# Fitting a minibinder to the strand and helices of a hydrolase

The surface this binder covers is an exposed β-strand and the helices and loops around it, on an alpha/beta hydrolase from Lactobacillus. The 66-residue minibinder lays its own strand alongside the target's and rests its second helix on the neighboring surface.

Target sequence, possibly a single domain of the protein: METKKLEIKNFNQRTYQLQTYTVKSDRAPLNKPRPLAIVVPGGSFTHLSVKEGEPVALAYVSRGFNACVVSYNLLQDEGKIYPDAGLDVLSTVDYYRRHAAEYQIDPDKIMTIGFSAGGHIVSAANYLAAE

Starting binder: SRRVFYVNLEDIILDAVIETHPGASDDELLARALQVALDIMQDVFFDGEDPEEALRRVLAEYRRRH

Predicted structure:
Amino acid sequence: METKKLEIKNFNQRTYQLQTYTVKSDRAPLNKPRPLAIVVPGGSFTHLSVKEGEPVALAYVSRGFNACVVSYNLLQDEGKIYPDAGLDVLSTVDYYRRHAAEYQIDPDKIMTIGFSAGGHIVSAANYLAAE
Amino acid sequence: SRRVFYVNLEDIILDAVIETHPGASDDELLARALQVALDIMQDVFFDGEDPEEALRRVLAEYRRRH
């Protein structure tokens, strides 16, 4: 399993961080693209819950997904939770679709999952995606 | 259309888990809700099941089992 920590910009040019969890194989049948789970941790919009990040991503990887954890714009980051935290999620979808081969993911099989504050951000991303 | 599935665990899934396990710790409730969401999305992404049917079936089975 390969991991990367990325500093990346959302659609509003605000910086956020992305921790990737990638299982790759060139050996059939394990060389098939995996679904992607984008994990959006909670933490009351002021910090990120450790237990709602990497452990969740690893649970998905163990079940045949590739995964990531979004370190979205928090309240103190001078950004707005809406729309920037939701745009961090959508920008992550876009990033993985543009780099699907690199991360060995199926760009048509993407989910986001969120807990507490992260759940609110997932819902905001869904709303923004519909606009 | 390239659909993305937006899963907010605070909705139906967590409610079902809390109802089924009164007095469980927050950590247990979170782990169980995560497992339910995993079961649903595996069936959707690997078996091609309709998301609404997978949600309904998995939650109904969860309530019967626990």

All structures and effects on binding here are a prediction model's estimates, presumably reasonable but not measured. Each design adds changes to the best design so far, initially the starting binder, and is compared with it.

## The paired strands and the helix beside them

Modeling suggests that, with E10→I, Q42→V and F45→M, the binder loses much of its affinity. Originally, its F45 nestles among target P35, F65 and M111, while its E10 and Q42 hydrogen-bond to target S116 and R63, respectively. The changes remove an aromatic ring and polar groups, but the variant cannot be placed reliably, so its contacts are unknown.

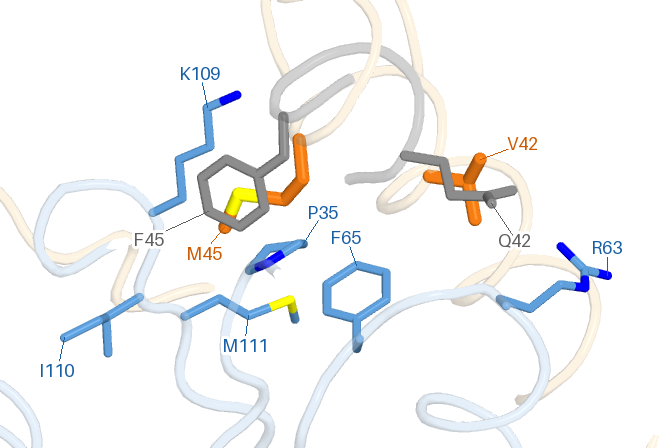
Binder F45→M and Q42→V near target P35, R63, F65 and M111, with old side chains gray, new ones orange and target residues blue. Throughout, dashed lines are the polar contacts of just the one model drawn; the text goes by what most predictions agree on, which may be fewer bonds.

In the E10→L, D27→N and L38→I variant, predicted recognition of the target is poorer. Binder I38 keeps leucine's contacts with target A59, Y60 and R63. However, binder L10 loses the hydrogen bond to the target's S116 backbone, and the salt bridge from position 27 to target K51 becomes a hydrogen bond. These polar losses may explain the decline.

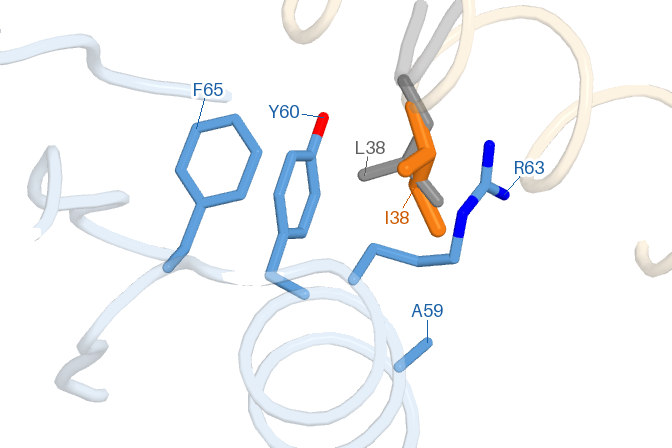
Binder L38→I beside target A59, Y60 and R63.

The model says R3→Q, Y6→S and L30→Y greatly weaken the interface. Binder Y6 fills a largely nonpolar pocket formed by target L90, T112, V122, A125 and N126. Serine hydrogen-bonds to T112 and N126 there, but probably leaves too much space empty. Binder Y30 also gives up leucine's contact with target F115, while position 3 stays peripheral.

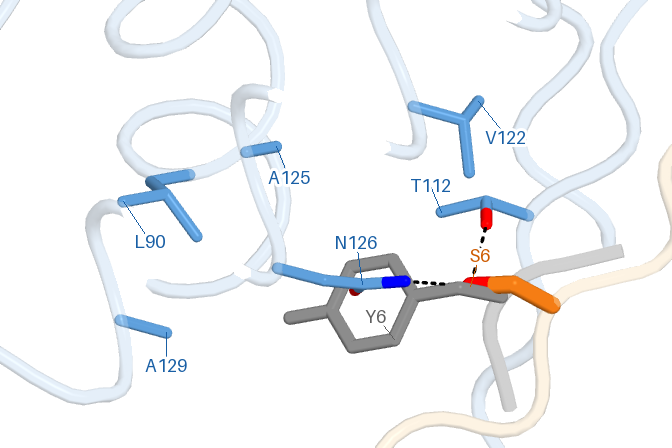
Binder Y6→S among target L90, T112, V122 and N126.

With R2→E, N8→Q and F45→W, modeled affinity falls sharply. No dependable arrangement emerges, so only the old contacts offer clues. Binder R2 pairs with target D108, which could repel a glutamate. Glutamine may overshoot the hydrogen bonds from binder N8 to target G119 and S123, and tryptophan may fit poorly at position 45.

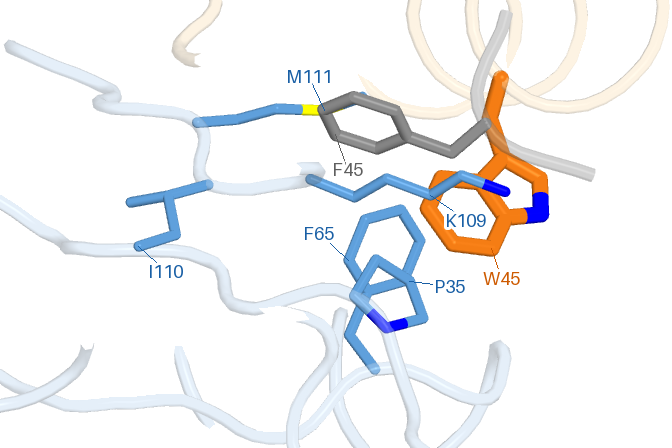
Binder F45→W near target P35, F65 and K109.

In the R3→Y, V7→W and N8→S variant, recognition is predicted to be far poorer. Binder V7 pairs its backbone with target T112 and G114 and touches I113. Valine favors strands, so a bulky tryptophan could disturb this pairing, and serine may fall short of asparagine's partners. The new complex is too uncertain to check either idea.

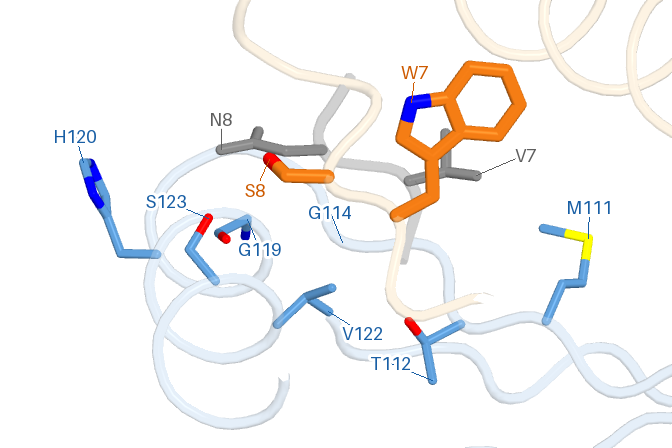
Binder V7→W and N8→S near target T112, G114, G119 and S123.

The model finds that R2→Y, Y6→F and Q42→G weaken the interface severely, leaving the binder's position unresolved. Tyrosine cannot reproduce arginine's salt bridge to target D108, and glycine has no side chain to offer target R63 and tends to loosen helices. Phenylalanine keeps the ring at position 6, but its effect cannot be separated from the others.

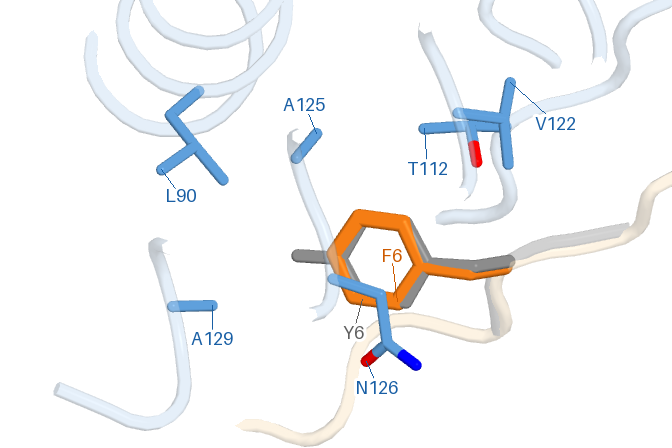
Binder Y6→F among target L90, T112, V122 and N126.

## The loops around the paired strands

Modeling suggests that R2→K and R3→W cost the binder a great deal of affinity. Binder K2 retains the salt bridge to target D108 and still lies against R97, while the backbone hydrogen bond to that arginine now comes from binder W3. Such similar contacts do not explain so large a loss.

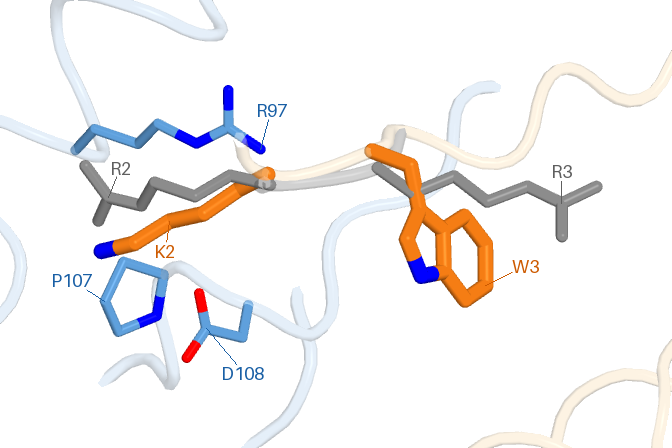
Binder R2→K and R3→W beside target R97 and D108.

In the E10→H, D39→E and F45→W variant, computed recognition is much poorer, and no trustworthy structure results. Binder D39 forms a salt bridge with target R63, and glutamate keeps that charge but alters its reach. F45→W has now appeared in two large losses, which suggests a poor fit near target P35 and F65 without proving it.

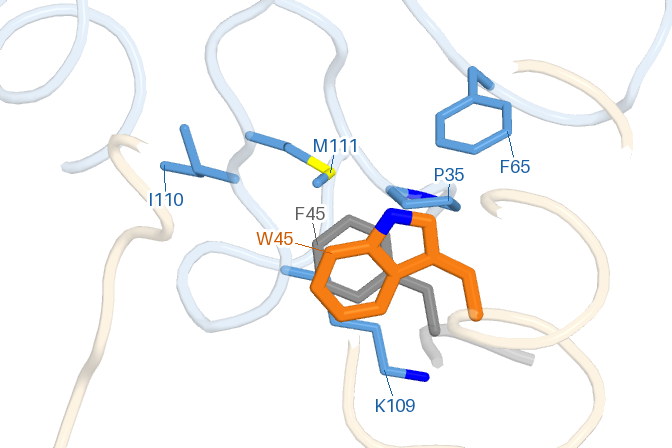
Binder F45→W beside target P35, F65 and M111.

According to the model, R3→H, N8→Y and E10→D weaken the interface. Binder H3 remains marginal, and D10 preserves the hydrogen bond to target S116. Binder Y8 trades hydrogen bonds with target G119 and S123 for one with N126, and leans on V122 and S123. Its bulk may disturb binder Y6, which loses touch with target L90.

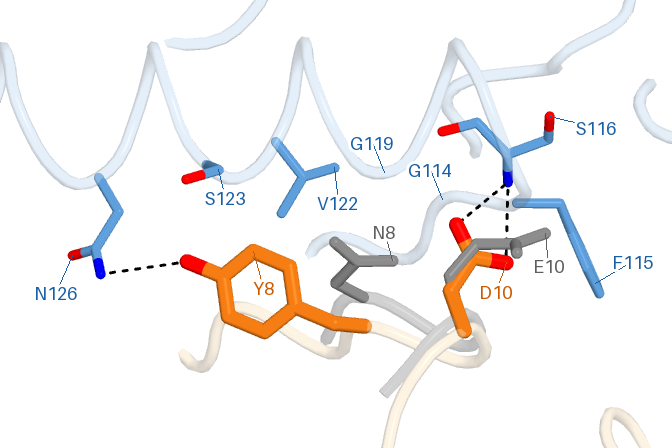
Binder N8→Y and E10→D near target S116, G119, S123 and N126.

With M41→V and F46→L, predicted affinity drops steeply. Binder M41 originally meets target M111, while binder F46 covers target P35, G64 and F65. Both replacements remain hydrophobic but have less reach, and valine is less suited to a helix. Looser packing is plausible, although the model cannot settle on a bound arrangement.

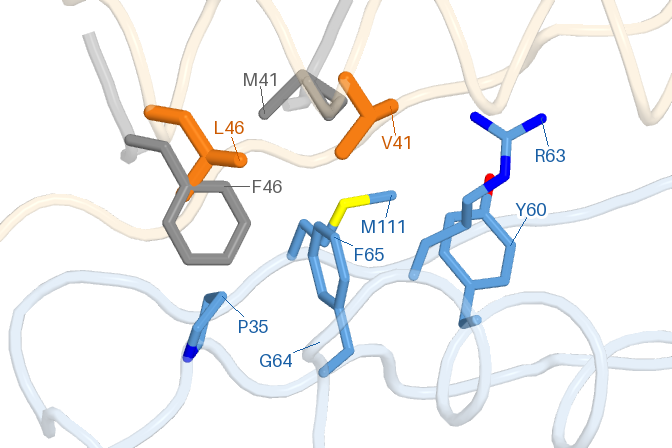
Binder M41→V and F46→L near target P35, G64, F65 and M111.

In the V4→D, Y6→F and Q42→V variant, recognition is expected to be far poorer. Binder V4 sits against target V93 and I110, nonpolar neighbors that offer little to a charged aspartate. Valine at position 42 also lacks the amide that can hydrogen-bond to target R63. Both explanations rest on the old contacts, since the new placement is unreliable.

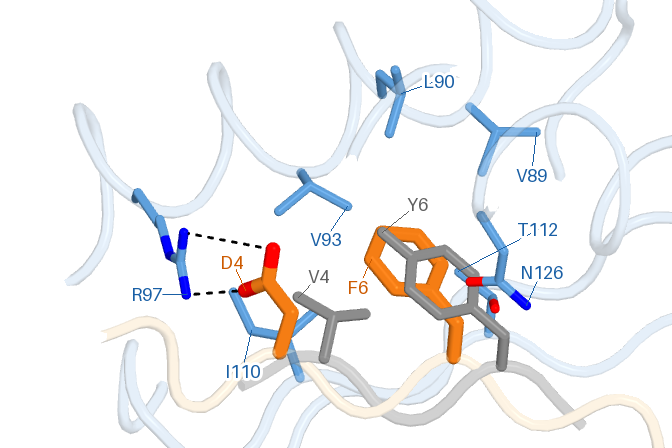
Binder V4→D and Y6→F near target L90, V93, I110 and T112.

## Along the binder's second helix

The model says L30→K and M41→F strengthen the interface. Where leucine only touched target F115, binder K30 keeps that contact and adds a salt bridge to target E52 and a hydrogen bond to S116. Lysine seems to suit this mixed surface because it has a nonpolar stem and a charged tip. Meanwhile, binder E10 lets go of target S116, and binder F41 meets target M111 as methionine did.

The new charge pair is a plausible source of the gain, but either change could contribute. Both are carried forward in what is now the best design so far.

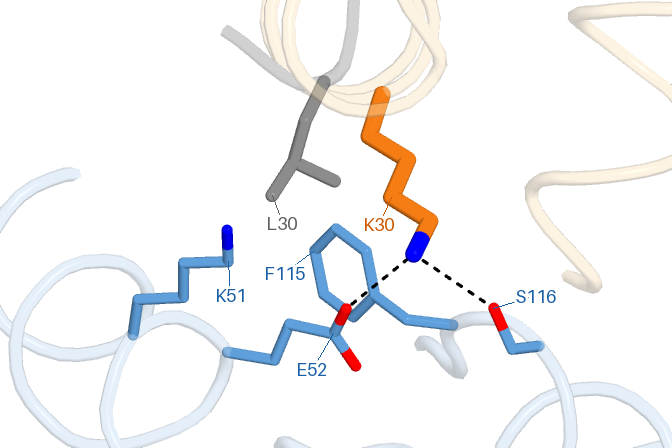
Binder L30→K among target K51, E52, F115 and S116.

Modeling suggests that adding D27→L and F46→V greatly reduces affinity. Neither new side chain stays in contact, so the binder loses both its salt bridge to target K51 and the ring covering target P35, G64 and F65. Nearby, binder Q42 loses part of its hold on target R63. Extra packing elsewhere on the helix apparently fails to compensate.

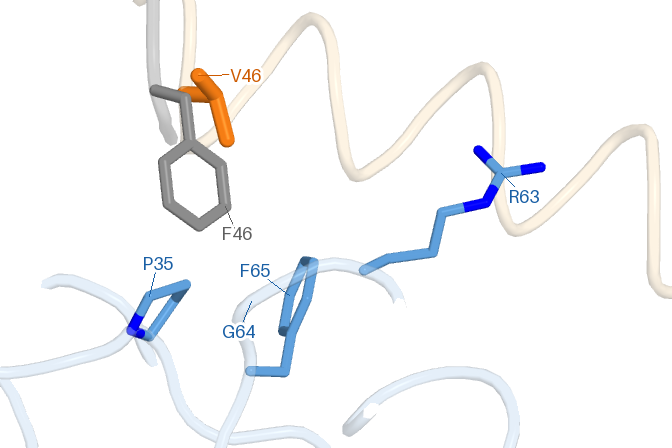
Binder F46→V near target P35, G64 and F65.

## The binder's strand and the middle of its second helix

In the R2→M, V4→R and F5→I variant, modeled recognition is far poorer. Binder M2 loses the salt bridge to target D108, and binder R4 only grazes the target where valine sat against V93 and I110. Binder I5 no longer pairs with the backbone of target I110 and T112, and even unchanged V7 loses its bond to T112. The strand appears to peel away from one end.

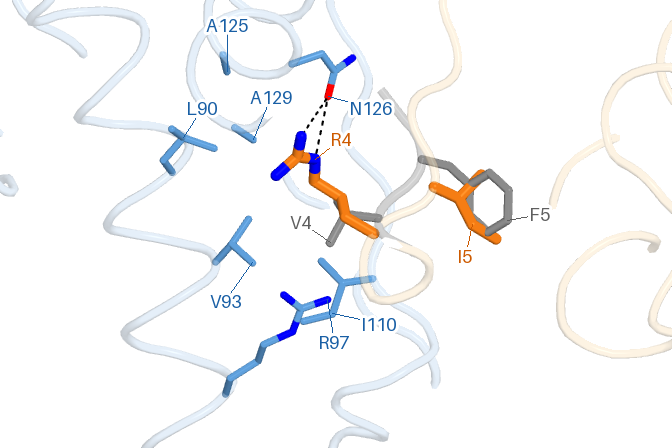
Binder V4→R and F5→I near target V93, R97 and I110.

The model indicates that Y6→W and A37→Q weaken the interface. Binder W6 keeps the pocket contacts and hydrogen-bonds to target N126, while binder Q37 reaches target I113 and hydrogen-bonds to Y60. However, binder K30 slips off target F115, and binder F45 off target I110. The larger side chains may shift the overall fit, so added hydrogen bonds need not mean a better design.

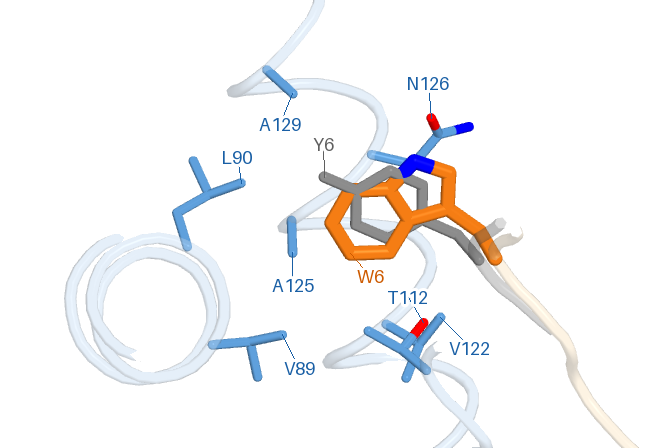
Binder Y6→W among target L90, V122, A125 and N126.

Modeling suggests that, with F5→Y, V36→I and I40→V, the binder gains affinity. Binder Y5 preserves the strand pairing and the contact with target M111, and adds a backbone-mediated hydrogen bond to target T112. Binder positions 36 and 40 make no lasting contact before or after, so any effect of theirs is probably indirect. Elsewhere, binder L34 leaves target Y60, and binder Q42 loses its bond to the backbone of target R63. The contacts only partly explain the gain, and all three changes are kept.

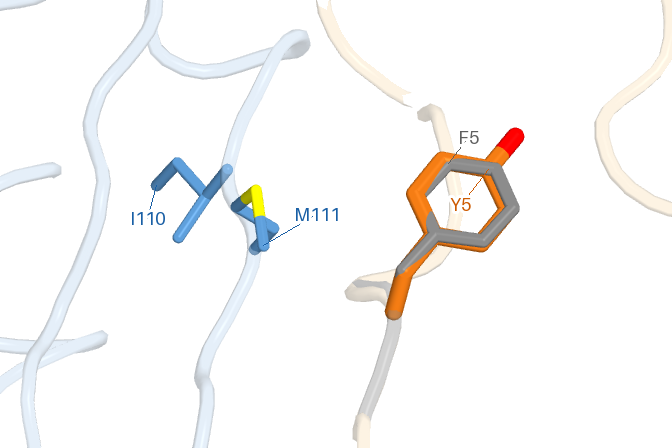
Binder F5→Y beside target I110 and M111.

## The interface as a whole

The best design overall combines F5→Y, L30→K, V36→I, I40→V and M41→F. It is predicted to bind far better than the starting binder, and its interface is modeled with confidence.

Final binder: SRRVYYVNLEDIILDAVIETHPGASDDELKARALQIALDVFQDVFFDGEDPEEALRRVLAEYRRRH

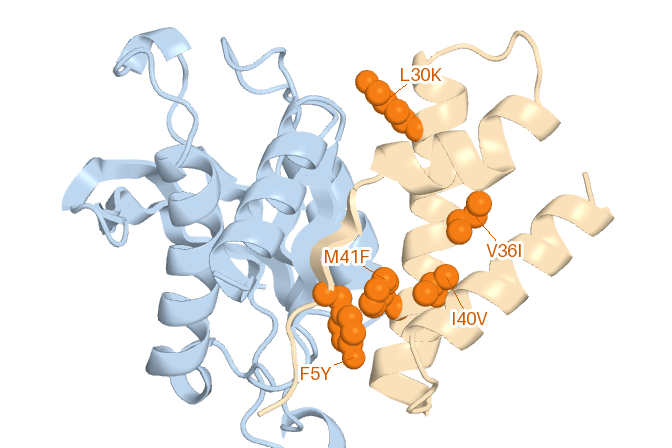
The final complex, with the target pale blue, the binder pale orange and side chains that differ from the start as orange spheres.

The predictions favor a binder whose positions 5, 7 and 9 pair with the target backbone from I110 to G114. Along that stretch, they favor a nonpolar valine at 4, tyrosines at 5 and 6, and an asparagine at 8 that reaches target G119 and S123. Arginine at binder position 2 holds the end near target R97 and D108.

On the binder's second helix, they favor leucines at 34 and 38 and phenylalanines at 41, 45 and 46, covering the surface around target V56, Y60, F65 and M111. Complementary polar groups border this core: binder D27 faces target K51, binder K30 faces target E52, and binder D39 and Q42 face target R63.

Because every design combines changes, each individual preference is an inference. Taken together, the predictions argue against placing a charge at binder position 4, shrinking the rings at 6, 45 or 46 to smaller side chains, introducing tryptophan at 6 or 45, and removing the partners of target K51 and R63.